Mutating an antibody Fv against a bacterial endonuclease

The target, a bacterial endonuclease or possibly one domain of it: MEFSRDDLNEAKRQIDSTLHKLRETIKTFESKENQGRYKSQITLARRRVKAFEIANYLIENELKS

The starting antibody Fv: VH: EVKLVESGGGLVQPGGSLRLACATSGFDFGDYFMSWVRQPPGKALEWLGFIANQYLLGTTEYSASVKGRFTISRDNSQSSLYLQMNTLRAEDSATYYCARHRLGFHLIIEYWGQGTLVTVSA VL: DIVMTQSPSSLAVSAGEKVTMNCKSSQSLLDSDNGKNLLAWYQQKPGQSPKLLIYWASTRESGVPDRFTGSGSGTDFALTISSVQAEDLAVYYCKQDYDGQTFGGGTKLEIK

Folding the sequences together gives this model.
Amino acid sequence: MEFSRDDLNEAKRQIDSTLHKLRETIKTFESKENQGRYKSQITLARRRVKAFEIANYLIENELKS
Amino acid sequence: EVKLVESGGGLVQPGGSLRLACATSGFDFGDYFMSWVRQPPGKALEWLGFIANQYLLGTTEYSASVKGRFTISRDNSQSSLYLQMNTLRAEDSATYYCARHRLGFHLIIEYWGQGTLVTVSA
Amino acid sequence: DIVMTQSPSSLAVSAGEKVTMNCKSSQSLLDSDNGKNLLAWYQQKPGQSPKLLIYWASTRESGVPDRFTGSGSGTDFALTISSVQAEDLAVYYCKQDYDGQTFGGGTKLEIK
Repeated sequence: MEFSRDDLNEAKRQIDSTLHKLRETIKTFESKENQGRYKSQITLARRRVKAFEIANYLIENELKS
Repeated sequence: EVKLVESGGGLVQPGGSLRLACATSGFDFGDYFMSWVRQPPGKALEWLGFIANQYLLGTTEYSASVKGRFTISRDNSQSSLYLQMNTLRAEDSATYYCARHRLGFHLIIEYWGQGTLVTVSA
Repeated sequence: DIVMTQSPSSLAVSAGEKVTMNCKSSQSLLDSDNGKNLLAWYQQKPGQSPKLLIYWASTRESGVPDRFTGSGSGTDFALTISSVQAEDLAVYYCKQDYDGQTFGGGTKLEIK
């Protein structure tokens, strides 16, 4: 499947917006973590950040080619 | 413009139940933590609990005063927040506010609704 | 549970005077990870919903006049209004966000 440059730029804008919100959410709870109550949710949120960072890297590579 | 509009308040007998709703608009509701805060007439504000945003899977936290009796839920597709109140007591009589937290390091409340009055009386 | 104690419970001053009201927590509100005190001040005018004034103990919310100043750290905090105006008639609440959330009992400010 091929994507236009406009599609890739919009995807990156949406991912960047979500990354910002994810990172701010993680920060809100890192210093207040209740043992066992938030640990799994924060771990999942960190994995999503990593996944979106990988996606942005691949999108940037496609935009350069 | 951010709007928070509470509804569902009224007169209820002790031991009864009531469900409050907060209709929201002007922001991406699923991205925000939301709280319920109450204020008995002439008394101080009391935080009741929050519900997290979608990134923490809507996890809830309650104050000790209402834990086990009140349930906070949200419907992100309808941009709405709910408070189910069970086993109501006279001391639950108050104005109930819907509140939106700011994203970030501090769980401050940046927007409040106008409130809905709940009166628990025999 | 963190207990928040505000003093005085009420006070009355003339317009133009300086006022200071206090908020004390039963334990430190200093977040060791970011160095911020997790304390906020809210203003509630008669018949209105509360409004955020100050967060992180001393950071003024956008649009709040600079006559409002927050100070303190750890367990002892203060809100100061340098030159009180008629529209400052309100009850002022501090709130901790360190462990759950707890409001103080409020300080009612009246203008003579």

The site is mostly helical. It takes in a stretch of the target from T18 to Q35, the loop residues R37 and Y38, and another helical stretch from Q41 to R48. At the start, the heavy chain gathers around K21, T25 and F29, while the light chain meets S31 and K32.

Numbering is sequential along each chain, and residues without a chain label belong to the target. Every structure and binding outcome here is computed rather than measured. Each candidate is made from the best design so far and compared with it.

Candidate 1. Heavy-chain L103, in CDR-H3, has no steady contact with the target. Would heavy-chain L103M loosen the antibody's grip? Prediction: no, the grip stays about the same. The flexible methionine reaches K21, but this apparently adds little, and leucine stays.

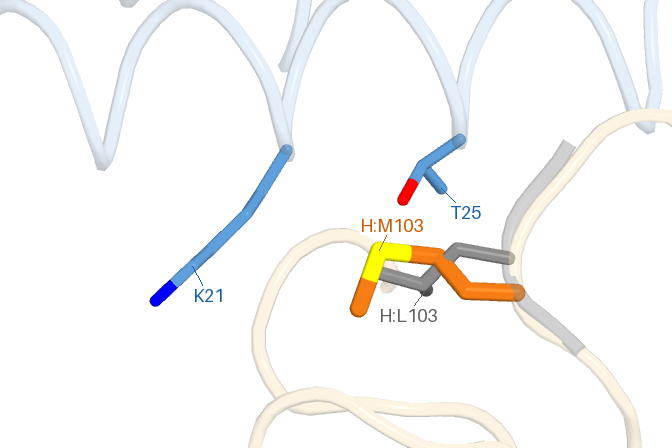
Heavy-chain L103M with target K21 and T25, showing the old side chain in gray, the new one in orange and target residues in blue. In every panel, a dashed line is a polar contact in that particular model; the description keeps to bonds found in a majority of the models.

Candidate 2. Heavy-chain F50, in CDR-H2, rests against F29. Would you expect heavy-chain F50Y to help the antibody engage the target? Prediction: no, it should hinder engagement. No reliable binding pose emerges, and the mutation is dropped. Tyrosine adds only a hydroxyl, so this greasy spot may lack the room or the polar partner for one.

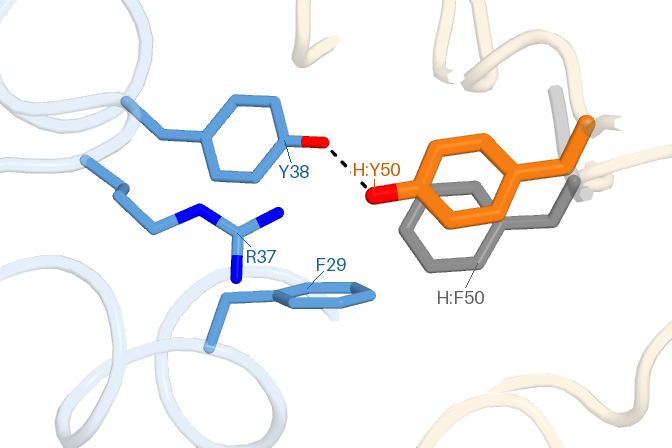
Heavy-chain F50Y with target F29, R37 and Y38.

Candidate 3. Heavy-chain Y55, in CDR-H2, lies across T18, K21 and L22. Gain, loss or no change from heavy-chain Y55H? Prediction: a large loss, so tyrosine stays. The antibody can no longer be placed with confidence. Histidine is smaller and more polar, and probably covers leucine and the carbon chain of lysine less well.

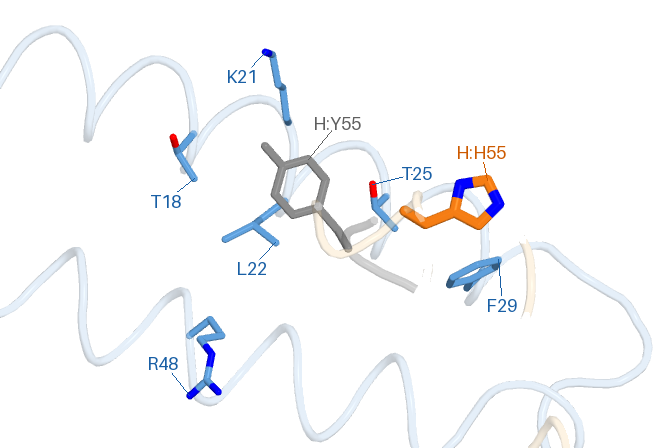
Heavy-chain Y55H with target T18, K21, L22, T25, F29 and R48.

Candidate 4. Heavy-chain L57 touches L44, and heavy-chain L107, in CDR-H3, touches T28 and F29. Is it true that heavy-chain L57I + L107N would impair recognition? Prediction: true, recognition suffers, and both leucines stay. The pose becomes uncertain. Putting a polar amide beside F29 is the more drastic chemical change, but neither mutation is tested alone.

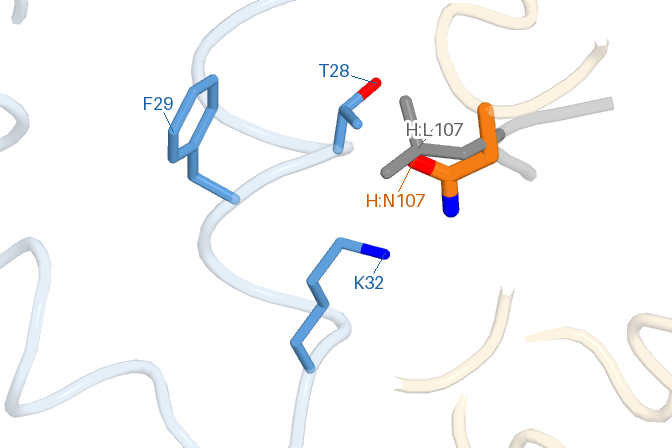
Heavy-chain L107N with target T28, F29 and K32.

Candidate 5. Consider again heavy-chain Y55 and its footing on T18, K21 and L22. Would the heavy-chain Y55Q variant lose grip? Prediction: yes, its grip loosens greatly, and it is discarded. Again there is no dependable pose. Glutamine can form hydrogen bonds but has no ring. Taken with histidine, it suggests that this patch favors a broad, largely nonpolar face.

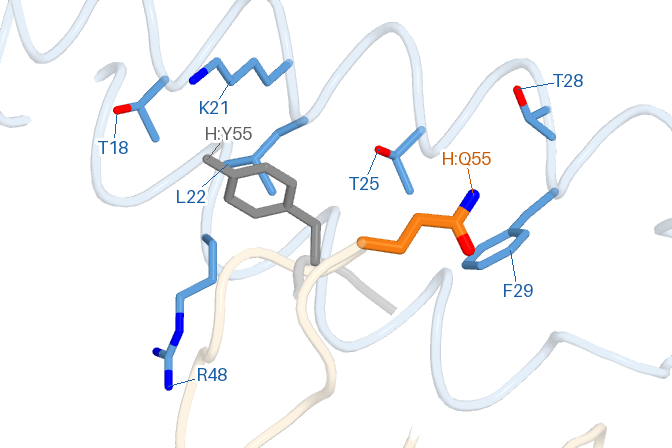
Heavy-chain Y55Q with target T18, K21, L22, T25, T28, F29 and R48.

Candidate 6. Heavy-chain H106, in CDR-H3, makes no lasting contact with the target. Should heavy-chain H106N help engagement? Prediction: yes, it should help, and this becomes the best design so far. Asparagine only grazes K27, T28 and S31, but other contacts shift. Heavy-chain F33 gains T28, heavy-chain L103 gains E24, and heavy-chain Y55 trades T18 for T25. Heavy-chain L57 leaves L44, and light-chain D33 leaves S31. The smaller side chain may let the loops settle differently against the helix.

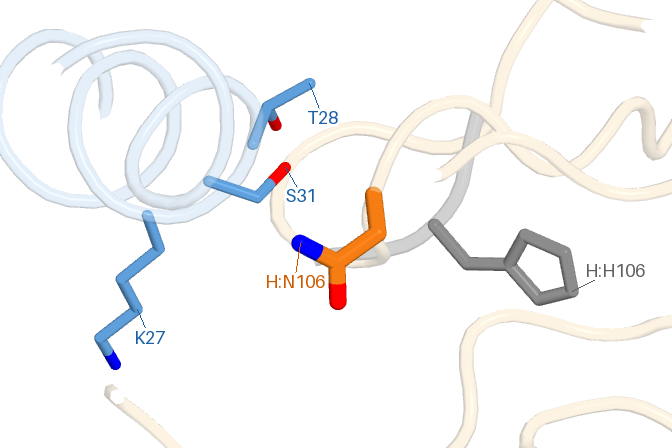
Heavy-chain H106N with target K27, T28 and S31.

Candidate 7. Heavy-chain D31, in CDR-H1, lies against K21 and forms a salt bridge with it, while light-chain L38 brushes S31. Does heavy-chain D31Q + light-chain L38S bring gain, loss or no change? Prediction: a large loss, and neither is kept. No trustworthy pose remains. Glutamine gives up the charge that complements lysine, and serine removes bulk that may support CDR-L1. Either could be responsible.

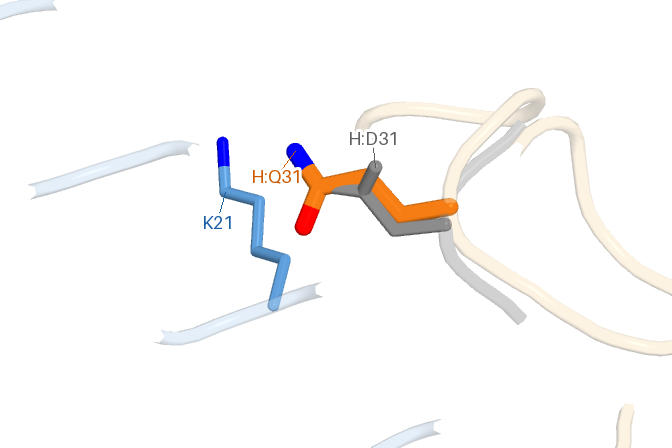
Heavy-chain D31Q with target K21.

Candidate 8. Heavy-chain L56, in CDR-H2, nestles among T25, F29 and Q41. True or false: heavy-chain L56F would impair recognition? Prediction: true, recognition is impaired, so leucine stays. Phenylalanine keeps those partners and adds I42, but heavy-chain F33 loses T28 and heavy-chain Y55 loses T25. With these particular neighbors, the larger ring may disturb the surrounding fit.

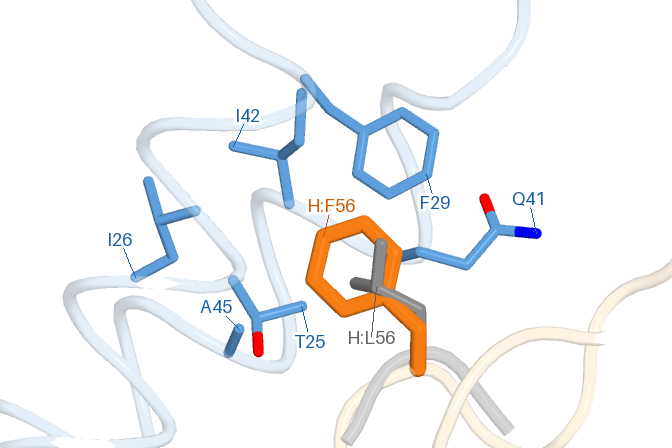
Heavy-chain L56F with target T25, I26, F29, Q41, I42 and A45.

Candidate 9. Heavy-chain N53, in CDR-H2, hydrogen-bonds to T25. If heavy-chain N53S were made, would the grip loosen? Prediction: yes, sharply, and asparagine is retained. The pose is too uncertain to read. Serine is polar too, but may be too short to reach the threonine hydroxyl.

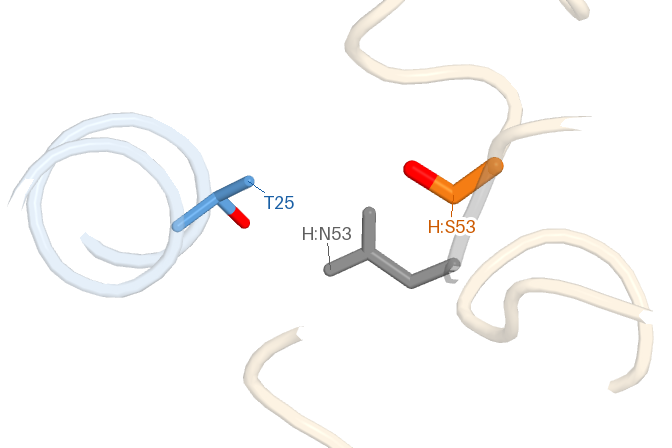
Heavy-chain N53S with target T25.

Candidate 10. Heavy-chain N53 bonds to T25, and light-chain D99, in CDR-L3, forms a salt bridge with R37. Would you expect heavy-chain N53D + light-chain D99N to help? Prediction: no, the pair should hinder engagement and is set aside. Aspartate keeps the bond to T25, and the salt bridge becomes a hydrogen bond. Heavy-chain Y55 swaps T25 for T18, heavy-chain F33 loses T28, and heavy-chain T59 loses Y38. Meanwhile heavy-chain L57 regains L44 and the heavy-chain F105 backbone bonds to T28. Burying a new charge beside T25 could be costly, though the two effects cannot be separated.

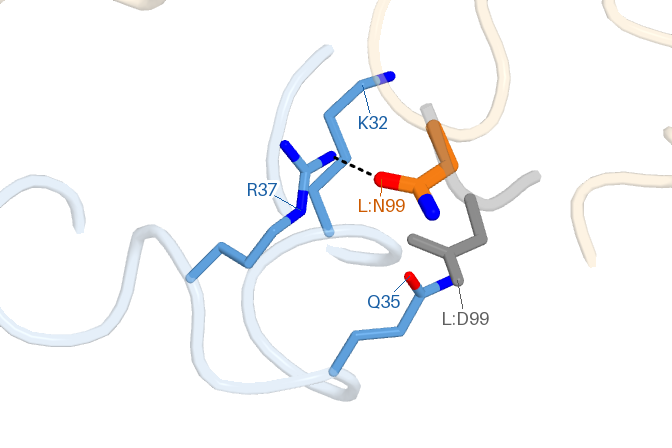
Light-chain D99N with target K32, Q35 and R37.

Candidate 11. Heavy-chain F33, in CDR-H1, spreads over T25, T28 and F29. Gain, loss or no change from heavy-chain F33V? Prediction: a gain, and the mutation is carried forward. Valine touches only F29, so the lost contacts do not explain the benefit. Perhaps the ring crowds the center of the interface, where a compact nonpolar group is enough.

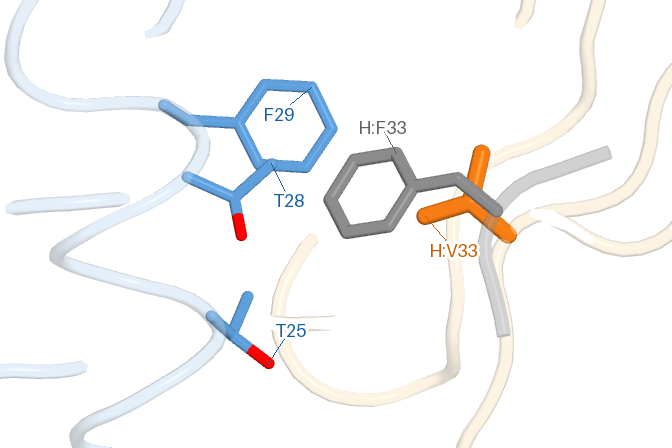
Heavy-chain F33V with target T25, T28 and F29.

Candidate 12. Heavy-chain F105, in CDR-H3, skims T28, and light-chain D33, in CDR-L1, hydrogen-bonds to N34. Is it true that heavy-chain F105K + light-chain D33Y would impair recognition? Prediction: not true, recognition improves, and both join the best design so far. Lysine still only skims T28. Tyrosine lies along E30, S31 and N34 and hydrogen-bonds to E30, while heavy-chain Y32 gains a bond to K21. Replacing an acid near E30 with a larger neutral group plausibly helps, but the credit belongs to the pair.

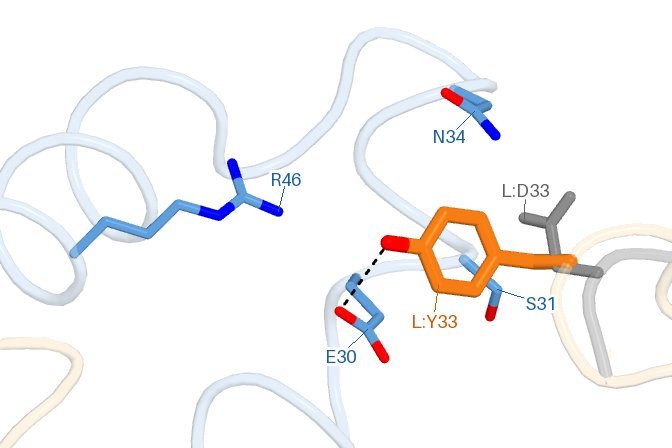
Light-chain D33Y with target E30, S31, N34 and R46.

Candidate 13. Light-chain D99 still pairs its charge with R37. Would the light-chain D99S variant lose grip? Prediction: no, the grip is about the same, and aspartate stays. Serine makes only glancing contact with Q35 and R37, and heavy-chain E61 stops packing against Y38. The salt bridge seems dispensable, perhaps because water competes for it. That casts suspicion on heavy-chain N53D in candidate 10, without settling the matter.

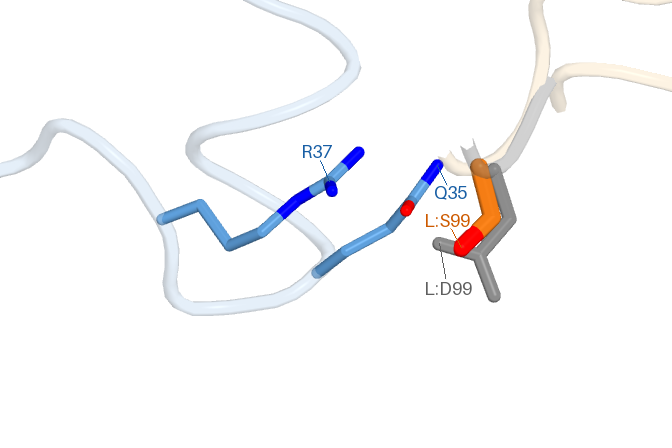
Light-chain D99S with target Q35 and R37.

Candidate 14. Heavy-chain L56 now touches Y38 as well as T25, F29 and Q41. Should heavy-chain L56F help in this setting? Prediction: no, engagement seems unaffected, and leucine remains. The ring again adds I42. Heavy-chain F50 gains Y38, and K21 exchanges its hydrogen bond with heavy-chain Y32 for a salt bridge with heavy-chain D31. The earlier penalty is gone, possibly because heavy-chain F33V frees space, although other positions have changed too.

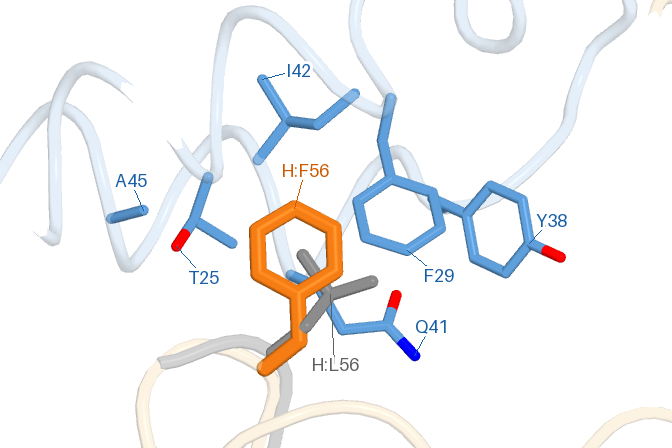
Heavy-chain L56F with target T25, F29, Y38, Q41, I42 and A45.

Candidate 15. Heavy-chain L103 now leans on E24, while light-chain N34 has no steady target partner. Is heavy-chain L103M + light-chain N34T a gain, a loss or no change? Prediction: essentially no change, so neither is adopted. Methionine touches E24 and T25, and threonine stays out of contact. Heavy-chain Y32 loses its bond to K21, heavy-chain E61 its packing with Y38, and light-chain Y33 its contact with S31. As in candidate 1, methionine's extra reach seems to bring no net benefit.

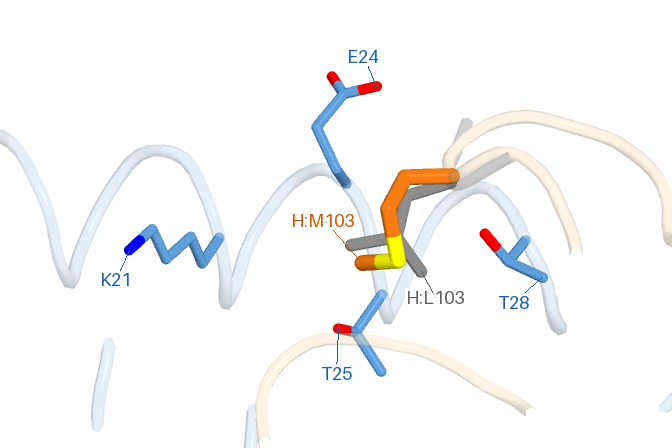
Heavy-chain L103M with target K21, E24, T25 and T28.

Candidate 16. Heavy-chain E110, in CDR-H3, does not consistently touch the target. True or false: heavy-chain E110Q would impair recognition? Prediction: false, recognition holds steady, and glutamate stays. Glutamine also makes no steady contact. K21 gains salt bridges with heavy-chain D28 and D31 and loses its bond to heavy-chain Y32, suggesting that it can switch partners at little cost.

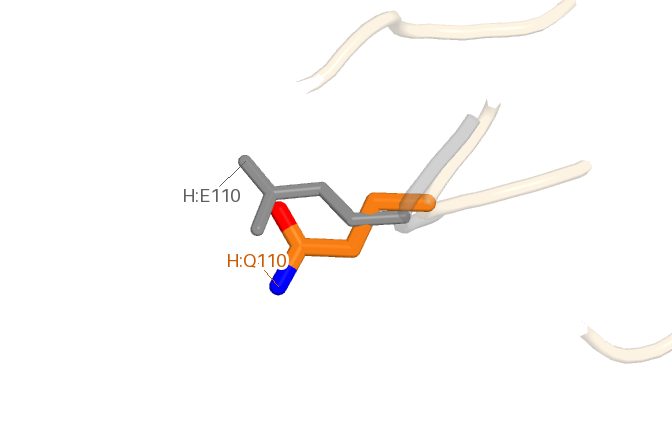
Heavy-chain E110Q, with no target residue near enough to be drawn.

Candidate 17. Light-chain Y33 covers E30, S31 and N34 and hydrogen-bonds to E30. Would light-chain Y33L loosen the grip? Prediction: no, it stays much the same, and tyrosine is kept. Leucine still lies against E30 and S31, without the hydrogen bond or the N34 contact. Neutral bulk therefore appears sufficient here.

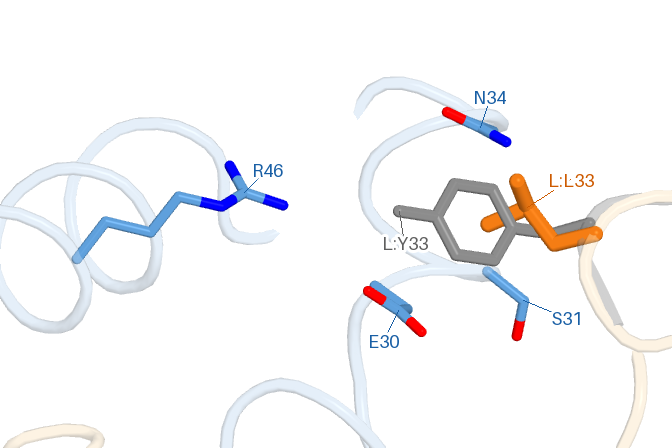
Light-chain Y33L with target E30, S31, N34 and R46.

Candidate 18. Heavy-chain F50 still rests against F29. Would you expect heavy-chain F50V to help? Prediction: no, engagement seems unaffected, and phenylalanine stays. Valine leaves F29 and merely brushes Y38. Heavy-chain L56 and E61 lose packing with Y38, and heavy-chain L57 loses L44. The contacts do not explain this tolerance. Shrinking the side chain may be easier than adding a hydroxyl, though tyrosine is tested only in the starting design.

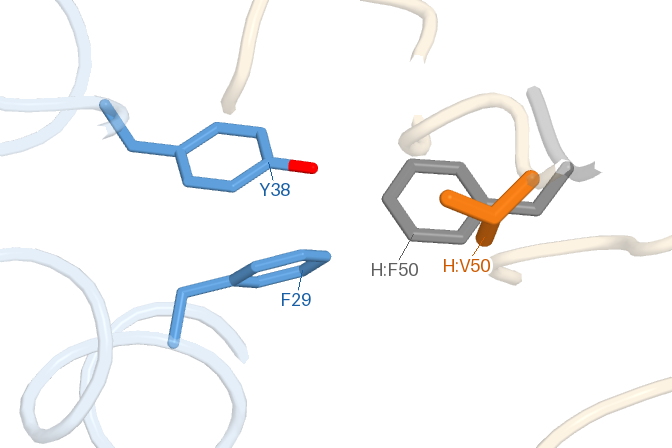
Heavy-chain F50V with target F29 and Y38.

The best design overall is candidate 12, which carries heavy-chain F33V + H106N + F105K and light-chain D33Y. It is predicted to bind far better than the starting Fv, with moderate confidence in the modelled interface.

Its sequence: VH: EVKLVESGGGLVQPGGSLRLACATSGFDFGDYVMSWVRQPPGKALEWLGFIANQYLLGTTEYSASVKGRFTISRDNSQSSLYLQMNTLRAEDSATYYCARHRLGKNLIIEYWGQGTLVTVSA VL: DIVMTQSPSSLAVSAGEKVTMNCKSSQSLLDSYNGKNLLAWYQQKPGQSPKLLIYWASTRESGVPDRFTGSGSGTDFALTISSVQAEDLAVYYCKQDYDGQTFGGGTKLEIK

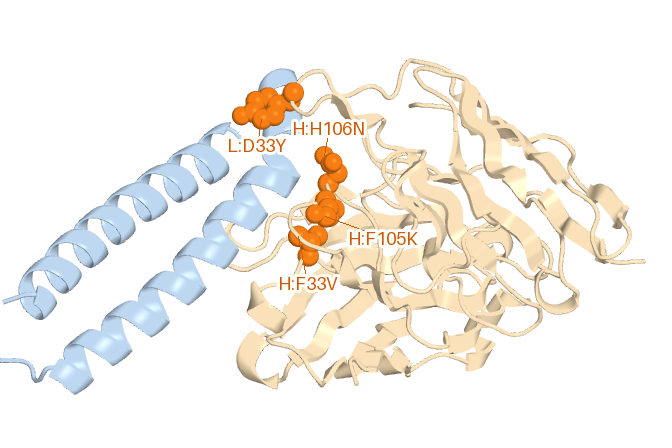
The final complex, with the target in pale blue, the antibody in pale orange and side chains that differ from the start as orange spheres.

What does this target want from a binder? The predictions favor nonpolar cover around F29, supplied by heavy-chain V33, F50, L56 and L107. Bigger is not reliably better there: valine beats phenylalanine at heavy-chain position 33 and matches it at 50, and phenylalanine offers no advantage over leucine at 56. Beside this core, they favor the broad ring of heavy-chain Y55 over K21, L22 and T25, and the neutral amide of heavy-chain N53 bonded to T25.

Toward the edges, the predictions favor a small amide at heavy-chain position 106. Tyrosine or leucine suits light-chain position 33 beside E30, in designs that also carry heavy-chain K105. The acid at heavy-chain position 31 is worth keeping near K21, although the evidence comes from a paired mutation, whereas the salt bridge to R37 appears optional.

The changes to avoid, on these predictions, are histidine or glutamine at heavy-chain position 55, serine at 53 and tyrosine at 50. Heavy-chain L107N and N53D also deserve caution, though each is tested only alongside another mutation.